The target is a DUF3365 domain-containing protein from Leptospira: MIRFLILSLVLFSLQCKGNISDSEKEKQAVSLIGEMQKELLTNLTESIQTKGIEASITHCSKISPELENKLSHSGWNIKRISQKNRNPHHFPDVRQLAVLKQWETVLQEGKKPEVFISKEGSSFLVMKPILLAPNCVVCHGNDTEIDSKVRSKILEIYPNDKAIGYKTGDLRGAFVAEFKE

The starting binder is a nanobody, numbered sequentially along its chain: QVQLVESGGGPVEAGGSLRLSCAASGRSFSQYDYAWFRQAPGKEREFLSVLLAITPEPSIADSVKGRFTMSRDPAKITVYLQMNGLKPEDTAVYYCAARDPMDVGDPTDPKGYDDWGQGTQVTVSS

The two are predicted to dock like this:
Amino acid sequence: MIRFLILSLVLFSLQCKGNISDSEKEKQAVSLIGEMQKELLTNLTESIQTKGIEASITHCSKISPELENKLSHSGWNIKRISQKNRNPHHFPDVRQLAVLKQWETVLQEGKKPEVFISKEGSSFLVMKPILLAPNCVVCHGNDTEIDSKVRSKILEIYPNDKAIGYKTGDLRGAFVAEFKE
Amino acid sequence: QVQLVESGGGPVEAGGSLRLSCAASGRSFSQYDYAWFRQAPGKEREFLSVLLAITPEPSIADSVKGRFTMSRDPAKITVYLQMNGLKPEDTAVYYCAARDPMDVGDPTDPKGYDDWGQGTQVTVSS
């Protein structure tokens, strides 16, 4: 009787470890997106305030993919995406593009886009919209908002950069967290 | 969140100068937009200046442009408001405020600011 109870507890424990609830997946995704957003912001603001925008572009271009790799673990894949991408690896897939277009419609209606959550088969997808803040126009705005030396440095690293011409409040892209079992 | 403490207020004669300090404490000084507002008796809070986290130059309200300027000192974890050519109408309580630099809201709107100091009184005599 005692041996069967011990085996039942062990089997119960293994089931709990191997089966993360949808509510737990949502919580983990939000936490990972929040951590990525915070680390990107810290690296960006500290570098720019120390050495200026132009001198920071090379550093920031290396930090983003390093954070995506570091935070993508335990079944999670974390990244940023945009239709008007600077980094070529950030172009959305068909599912992600559909969400971005939905959010653009929501914004055109004067509403705030919300976190998108989808479960399809063994995949759990969370996307958080990135809206352009006033801080961001110095690298993502129009020709009068982006210093010409800054623009030249960006094009040196990203010759096909498309991430310009944004206005405050525009949909810049999204954070994406996807869990696959 | 950041804790903010203003200092450097007090009485000053018309035409004089004051420098207000806002000491910040808490997490990462570099991760906030900082702004100065003021409130005269019976009036709403008035925007004076903002220094966005990644722009080097402050935006200054037209009403004080040419007389007021804003700066930050990361080594002292402090933002400053330099006020020159002070007038009796500059008499108010002066507030330092901080907000999330990724906030898409208007940086001149006090409703967008999460963290506020308790204020420092400036009194300009004629």

Every structure and binding change here is a computer prediction, and none has been measured.

Is the binder expected to keep, gain or lose binding with R to P at position 27 and L to T at position 52? Its R27, in CDR1, has no stable contact, while L52, in CDR2, rests against target P134 and N135.

Result: It is likely to lose a lot. P27 makes no stable contact either, T52 keeps only N135, and binder A53 and I54 lose their backbone hydrogen bonds to N135. CDR2 may be seated less well, though either mutation could be responsible.

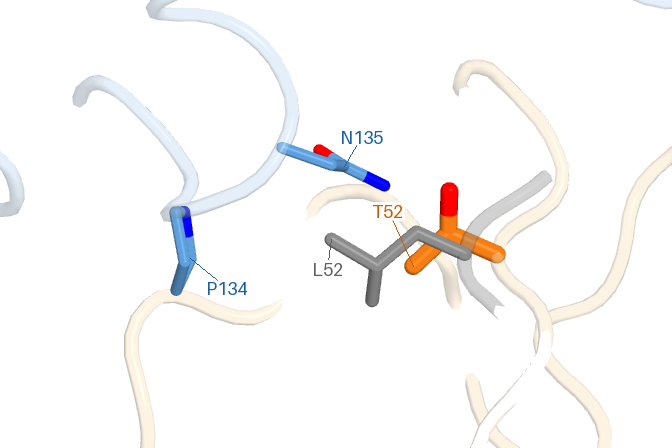
L to T at position 52 beside P134 and N135, with the old side chain gray, the new one orange and target residues blue. In every panel, a dashed line is a polar contact in that particular model; the text goes by what most predictions agree on, which may be fewer bonds.

Do L to W at position 52, A to H at 53, G to D at 105 and P to I at 107 make a better binder than the starting design? L52 touches target P134 and N135, A53's backbone hydrogen-bonds to Q49 and N135, and the two CDR3 residues graze P134.

Result: No, it is predicted to be much poorer. W52 and I107 keep the old contacts, and D105 forms a salt bridge with target K112. But H53 trades alanine's bonds for contacts with L41 and T45, and binder S30 and D33 lose hydrogen bonds. Added bulk may displace the loops.

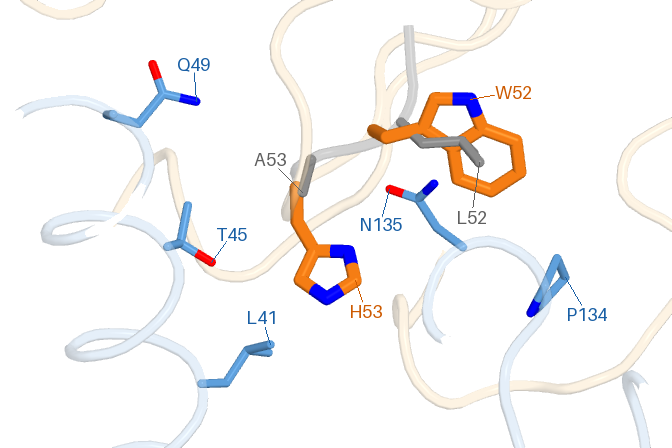
A to H at position 53 and L to W at 52, with target L41, T45, Q49, P134 and N135.

On a budget that covers only improvements, does G to Y at position 105 qualify? This binder glycine just brushes target P134.

Result: It doesn't; predicted binding is flat. Tyrosine gets no more purchase, and binder L52 slips off P134. Position 105 probably sits too far out for a ring to help.

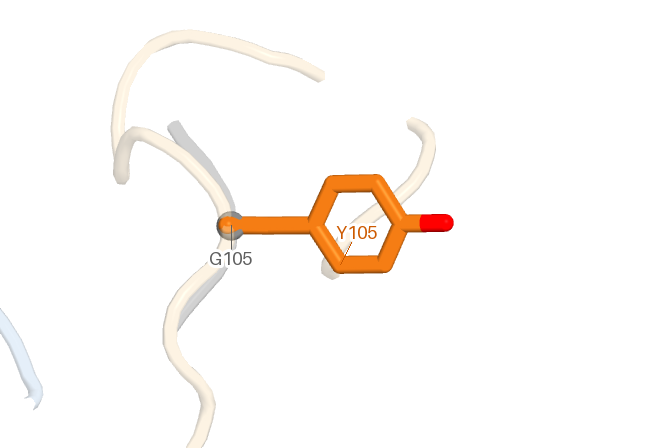
G to Y at position 105, with no target residue near enough to draw.

What follows from S to Q at position 30 plus G to D at 105? Binder S30 hydrogen-bonds to target T45 and Q49 and touches E46, while G105 skims P134.

Result: Little predicted change. Q30 gives up T45 and E46 but engages Q49 with both backbone and side chain, perhaps an even trade. D105 stays peripheral.

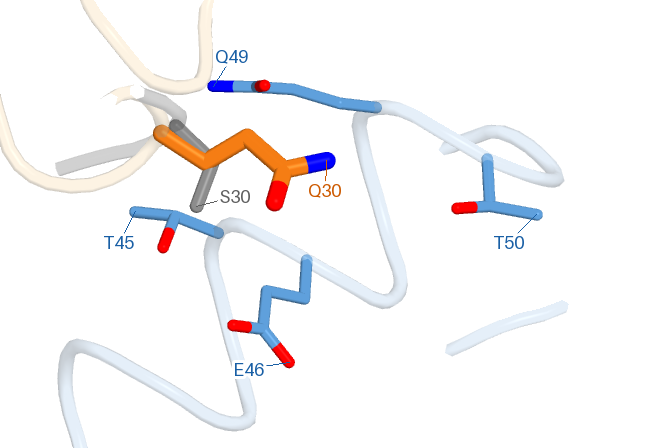
S to Q at position 30, with target T45, E46, Q49 and T50.

Should V to M at position 104 keep, gain or lose binding? This CDR3 valine leans on target L131.

Result: It is likely to lose binding, so the starting design remains the current lead. Methionine reaches L131, L132, A133, T168 and G169, so the contacts don't explain the drop. Confining a long, flexible side chain may cost more than it returns.

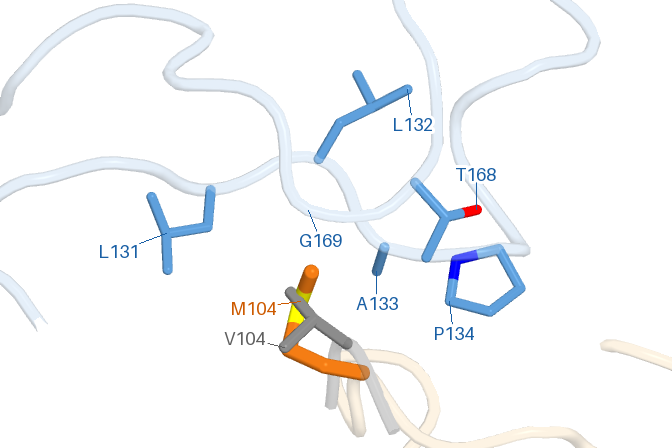
V to M at position 104, with target L131 to P134, T168 and G169.

Does I to L at position 54 beat the current lead? The binder's isoleucine touches target I48 and N135, and its backbone hydrogen-bonds to N135.

Result: Yes, it is predicted to bind better and becomes the current lead. Leucine keeps those contacts and adds L44 and T45. Branching one carbon farther from the backbone probably fits it more snugly against this largely hydrophobic patch of helix.

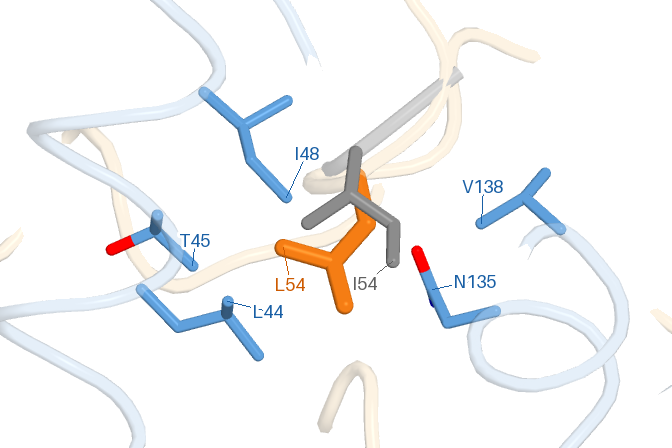
I to L at position 54, with target L44, T45, I48, N135 and V138.

Is a candidate with L to R at position 52, P to I at 101, V to T at 104 and G to Y at 105 worth funding? Binder L52 touches target P134, P101 touches L41 and bonds to N135 through its backbone, V104 meets L131, and G105 grazes P134.

Result: It isn't; predicted binding falls sharply. I101 keeps proline's contacts and Y105 stays marginal, but R52 loses its hold on P134 and T104 leaves L131. Putting polar groups in two hydrophobic contacts is a plausible cause.

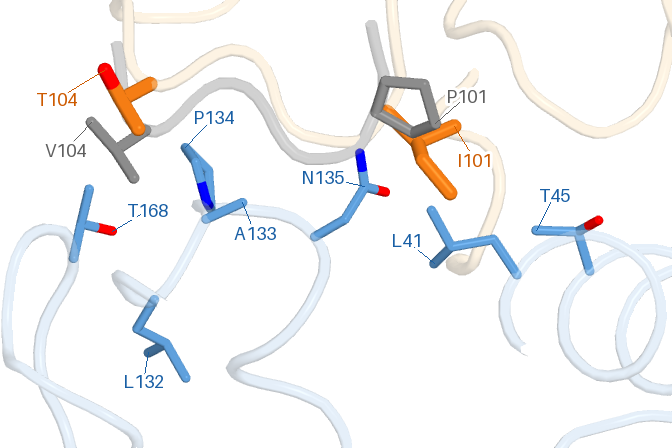
P to I at position 101 and V to T at 104, near target L41, L132, P134 and N135.

What effect does G to P at position 105 have? The binder's glycine still lies at the fringe of target P134.

Result: None to speak of, in the prediction. Proline is just as remote. Tolerance of such a rigid residue suggests that glycine's flexibility matters little here.

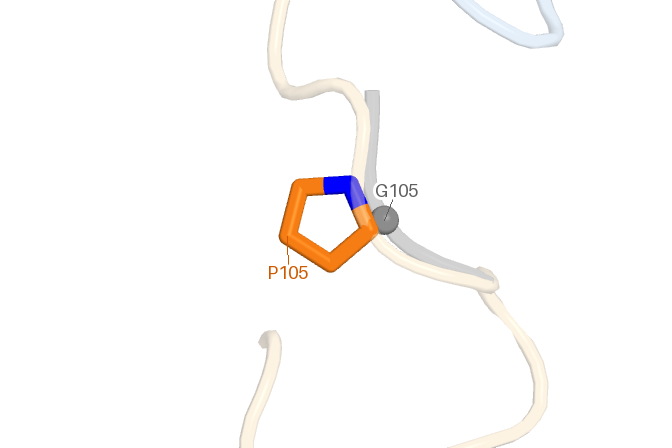
G to P at position 105, with no target residue in drawing range.

Will binding hold, rise or fall with S to T at position 30, A to L at 53, D to Y at 103 and V to K at 104? The backbones of binder S30 and A53 bond to target Q49, and A53 also to N135. D103 skims A133 and P134, and V104 touches L131.

Result: It is likely to fall a long way. Y103 and K104 keep the old contacts, but both backbone bonds to Q49 vanish. L53 now presses on T45, possibly propping the binder away from the helix.

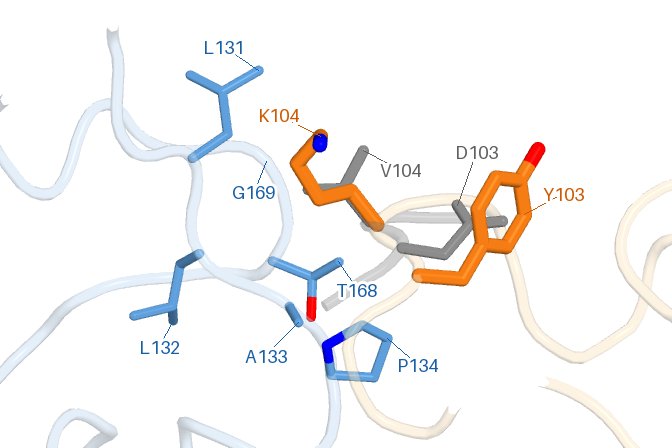
V to K at position 104 and D to Y at 103, with target L131 to P134, T168 and G169.

Do A to T at position 53 and R to S at 99 make a better binder? Its A53 has backbone bonds to target Q49 and N135, while R99, in CDR3, brushes P134.

Result: No, the prediction is far poorer. T53 keeps both bonds and touches T45, S99 makes no lasting contact, and binder S30 loses its bond to Q49. Position 53 may be cramped, or arginine may support CDR3; this pair cannot tell us which.

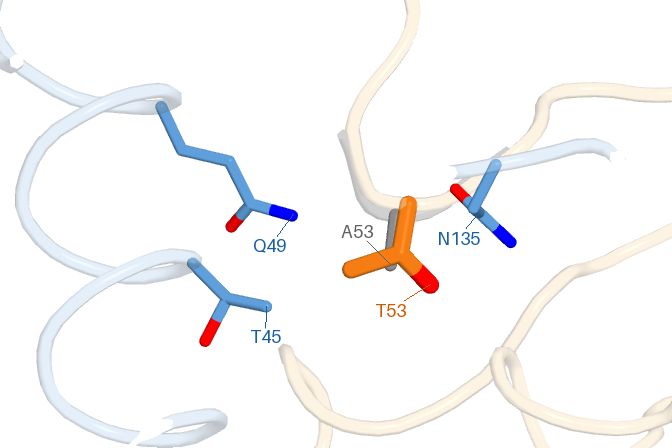
A to T at position 53, with target T45, Q49 and N135.

Does L to Y at position 54 earn a place in the budget? The binder's leucine nestles against target L44, T45, I48 and N135.

Result: It doesn't; predicted binding goes down. Tyrosine keeps those partners and adds a hydrogen bond to T45. Yet binder S30 and Q31 lose bonds to Q49 and T42, and P101 leaves L41, suggesting that the ring fits at its neighbours' expense.

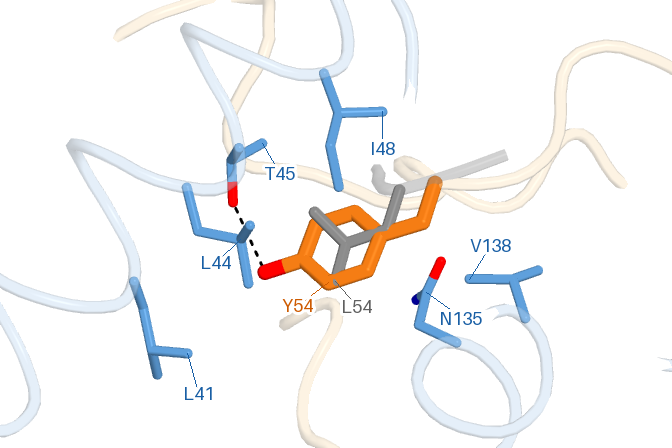
L to Y at position 54, with target L41, L44, T45, I48, N135 and V138.

What verdict describes S to R at position 30 with T to P at 55? Binder S30 has a backbone bond to target Q49, and T55 lightly touches N135 and V138.

Result: Improvement, as predicted, and both mutations join the current lead. R30 keeps the bond, lies along T45, E46 and Q49, and forms a salt bridge with E46. P55 settles against N135 and V138 and may stiffen CDR2. Either or both could supply the gain.

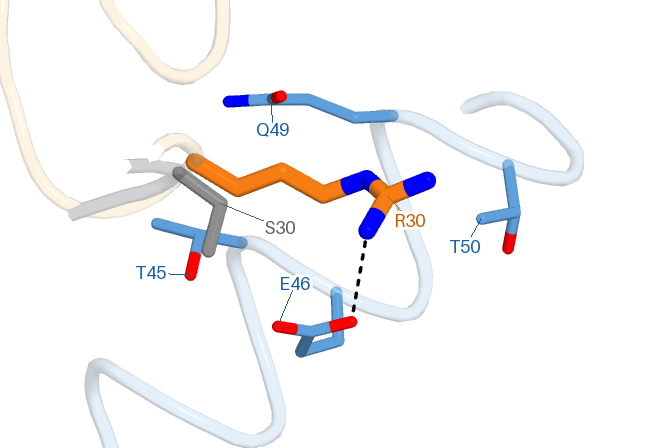
S to R at position 30, with target T45, E46, Q49 and T50.

Is binding kept, gained or lost with Y to H at position 32, L to M at 52, M to L at 102 and D to T at 103? Binder Y32 has no stable contact, L52 touches target P134, M102 touches L41, and D103 skims A133 and P134.

Result: It is likely gained, and all four carry into the current lead. M52 spans P134 and N135, L102 adds Q37, and binder P107 closes on P134. Q31 shifts its hydrogen bond from target T42 to T45. H32 and T103 gain no contacts, so closer packing may explain the benefit, though no mutation is isolated.

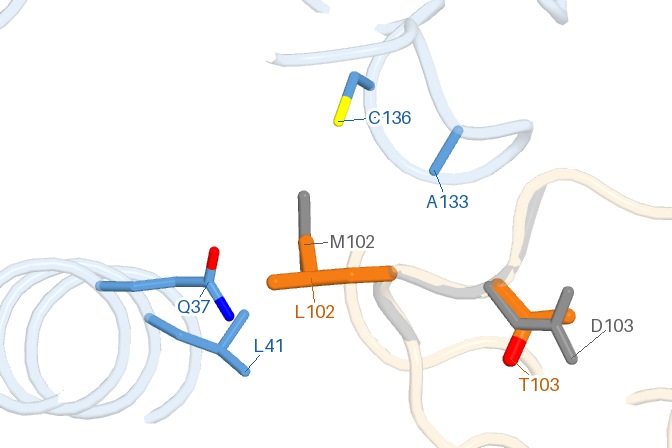
M to L at position 102 and D to T at 103, with target Q37, L41, A133 and C136.

Can D to E at position 33, L to F at 54, R to H at 99 and L to V at 102 outdo the current lead? Binder D33 hydrogen-bonds to target N135, L54 touches L44, T45 and N135, R99 grazes P134, and L102 meets Q37 and L41.

Result: No, predicted binding is much poorer, and the pose shifts. E33 and H99 have no stable partners, F54 exchanges L44 and T45 for I48, and V102 leaves L41 for I130, L131 and F175. The new contacts apparently cannot replace the old grip on the helix.

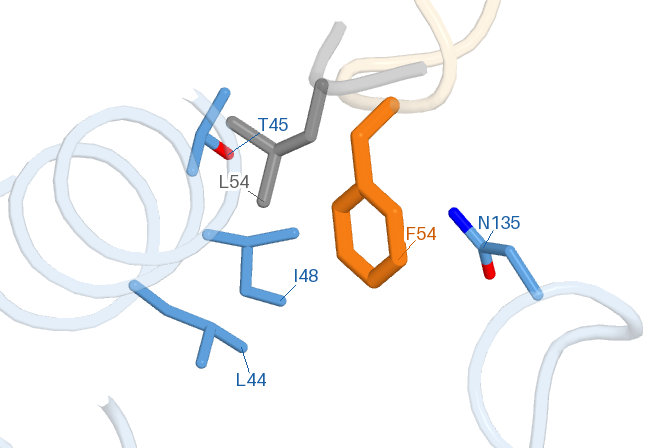
L to F at position 54, with the old binder overlaid on the new pose, near target L44, T45, I48 and N135.

Would R to Y at position 30 and D to Y at 33 justify the expense? Binder R30 engages target E46 and Q49, and D33 bonds to N135.

Result: They wouldn't; predicted binding drops steeply. The model cannot place this binder reliably, so there are no new contacts to interpret. Replacing two charged anchors with bulky rings is a plausible reason.

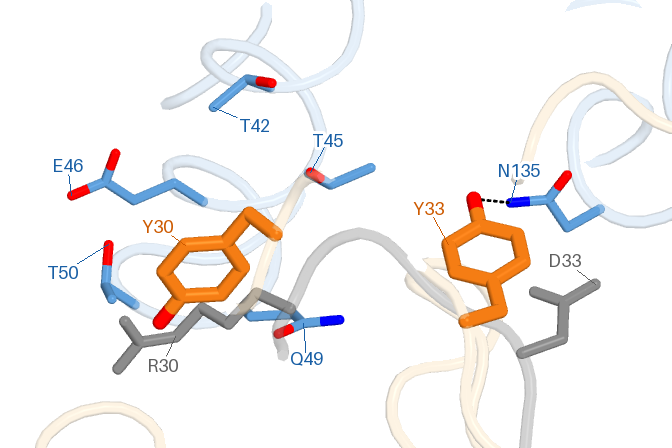
R to Y at position 30 and D to Y at 33, with target residues including E46, Q49 and N135.

What comes of L to I at position 54, P to Y at 55, P to L at 101 and V to S at 104? Binder L54 touches target L44, T45 and N135, P55 touches N135 and V138, P101 meets L41 and bonds to N135, and V104 meets L131.

Result: Decline, and a large one in the prediction. L101 keeps proline's contacts, but I54 swaps L44 and T45 for I48 and V138, Y55 loses N135, and S104 loses L131. Undoing the helpful leucine probably contributes, and removing two prolines may loosen the loops.

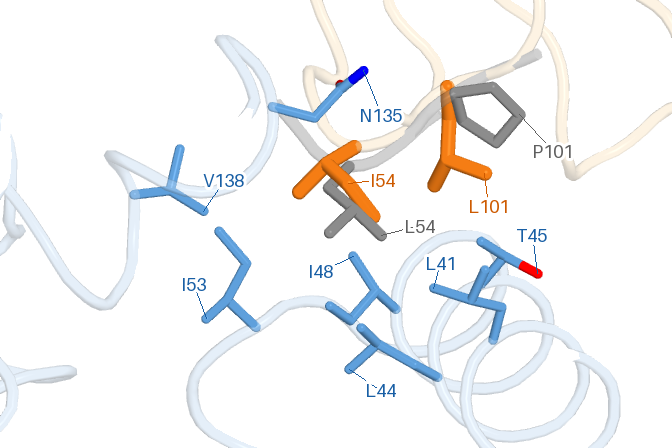
L to I at position 54 and P to L at 101, with target residues including L41, L44, I48 and N135.

Should we expect steady, stronger or weaker binding from L to T at position 54 and T to N at 103? Binder L54 covers target L44, T45 and N135, while T103 only skims A133 and P134.

Result: It is likely to be much weaker. N103 stays marginal. T54 adds hydrogen bonds to N135 but gives up L44 and T45, and binder P55 and P107 lose packing. Polar bonds seem a poor substitute for leucine's hydrophobic fit.

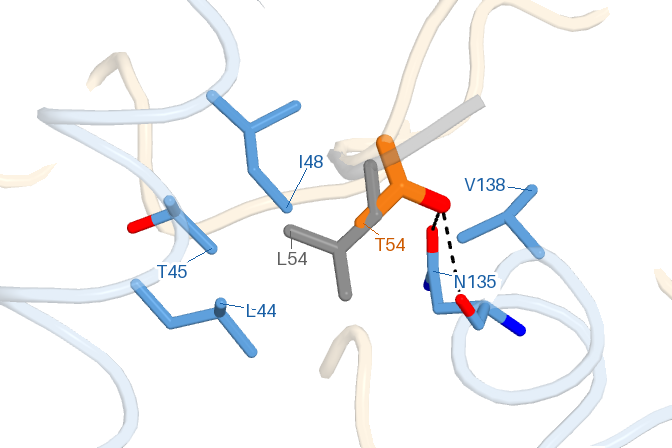
L to T at position 54, with target L44, T45, I48, N135 and V138.

Do M to L at position 52, L to M at 54, P to N at 101 and T to D at 103 improve on the current lead? Binder M52 touches target P134 and N135, L54 touches L44, T45 and N135, P101 meets L41 and bonds to N135, and T103 grazes A133 and P134.

Result: No, it is predicted to be poorer. L52 loses N135, M54 exchanges T45 for I48, N101 adds a hydrogen bond to T45, and D103 stays marginal. The contacts give no clear cause, though greater flexibility at 54 and 101 may be costly.

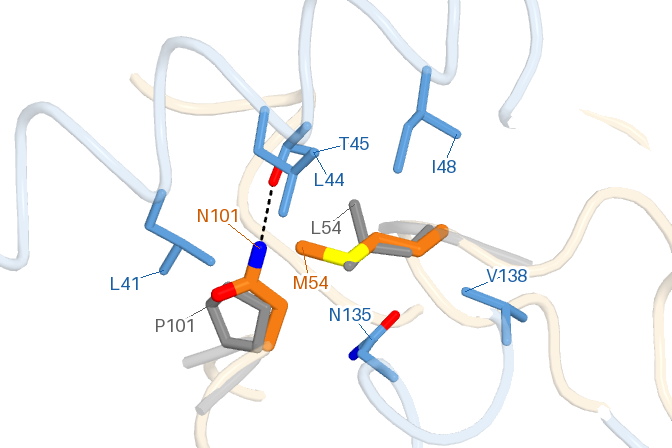
L to M at position 54 and P to N at 101, with target residues including L41, L44, T45 and N135.

The best design carries R30, H32, M52, L54, P55, L102 and T103. It has a confidently modelled interface and is predicted to bind far better than the start: QVQLVESGGGPVEAGGSLRLSCAASGRSFRQHDYAWFRQAPGKEREFLSVLMALPPEPSIADSVKGRFTMSRDPAKITVYLQMNGLKPEDTAVYYCAARDPLTVGDPTDPKGYDDWGQGTQVTVSS

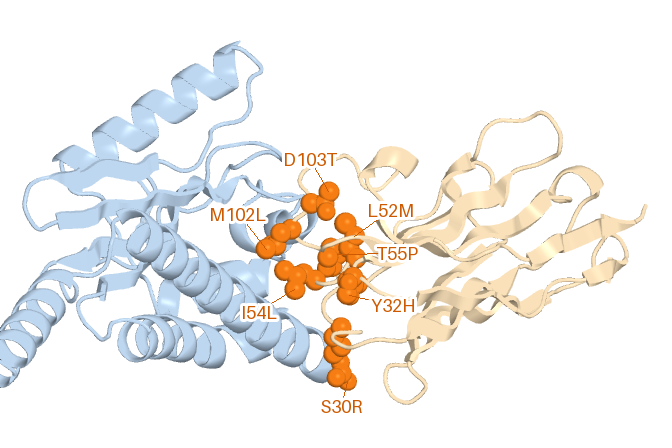
The final complex, with the target pale blue, the binder pale orange and the mutated side chains as orange spheres.

The predictions favor a binder that grips both the target helix from Q37 to Q49 and the stretch from L131 to V138. Target N135 is the hub, hydrogen-bonding to binder D33 and the backbones of A53, L54 and P101. Along the helix, binder R30 pairs with E46, Q31 adds hydrogen bonds, and framework R72 rests on Q49.

Around those polar anchors, the predictions favor moderately sized nonpolar side chains. The clearest case is leucine at 54, against target L44 and T45, followed by valine at 104, against L131. M52, P55 and L102, like R30, arrive in successful combinations, so their individual value is less certain. Position 105 offers little to gain.

Avoid tyrosine at 54 and methionine at 104, each predicted to hurt on its own. Enlarging A53, replacing D33 or P101, and putting polar residues at 52, 54 or 104 also look risky, though that evidence comes from combined mutations. Extra contacts are no guarantee of better predicted binding, especially when they disturb the hydrogen bonds to Q49 and N135.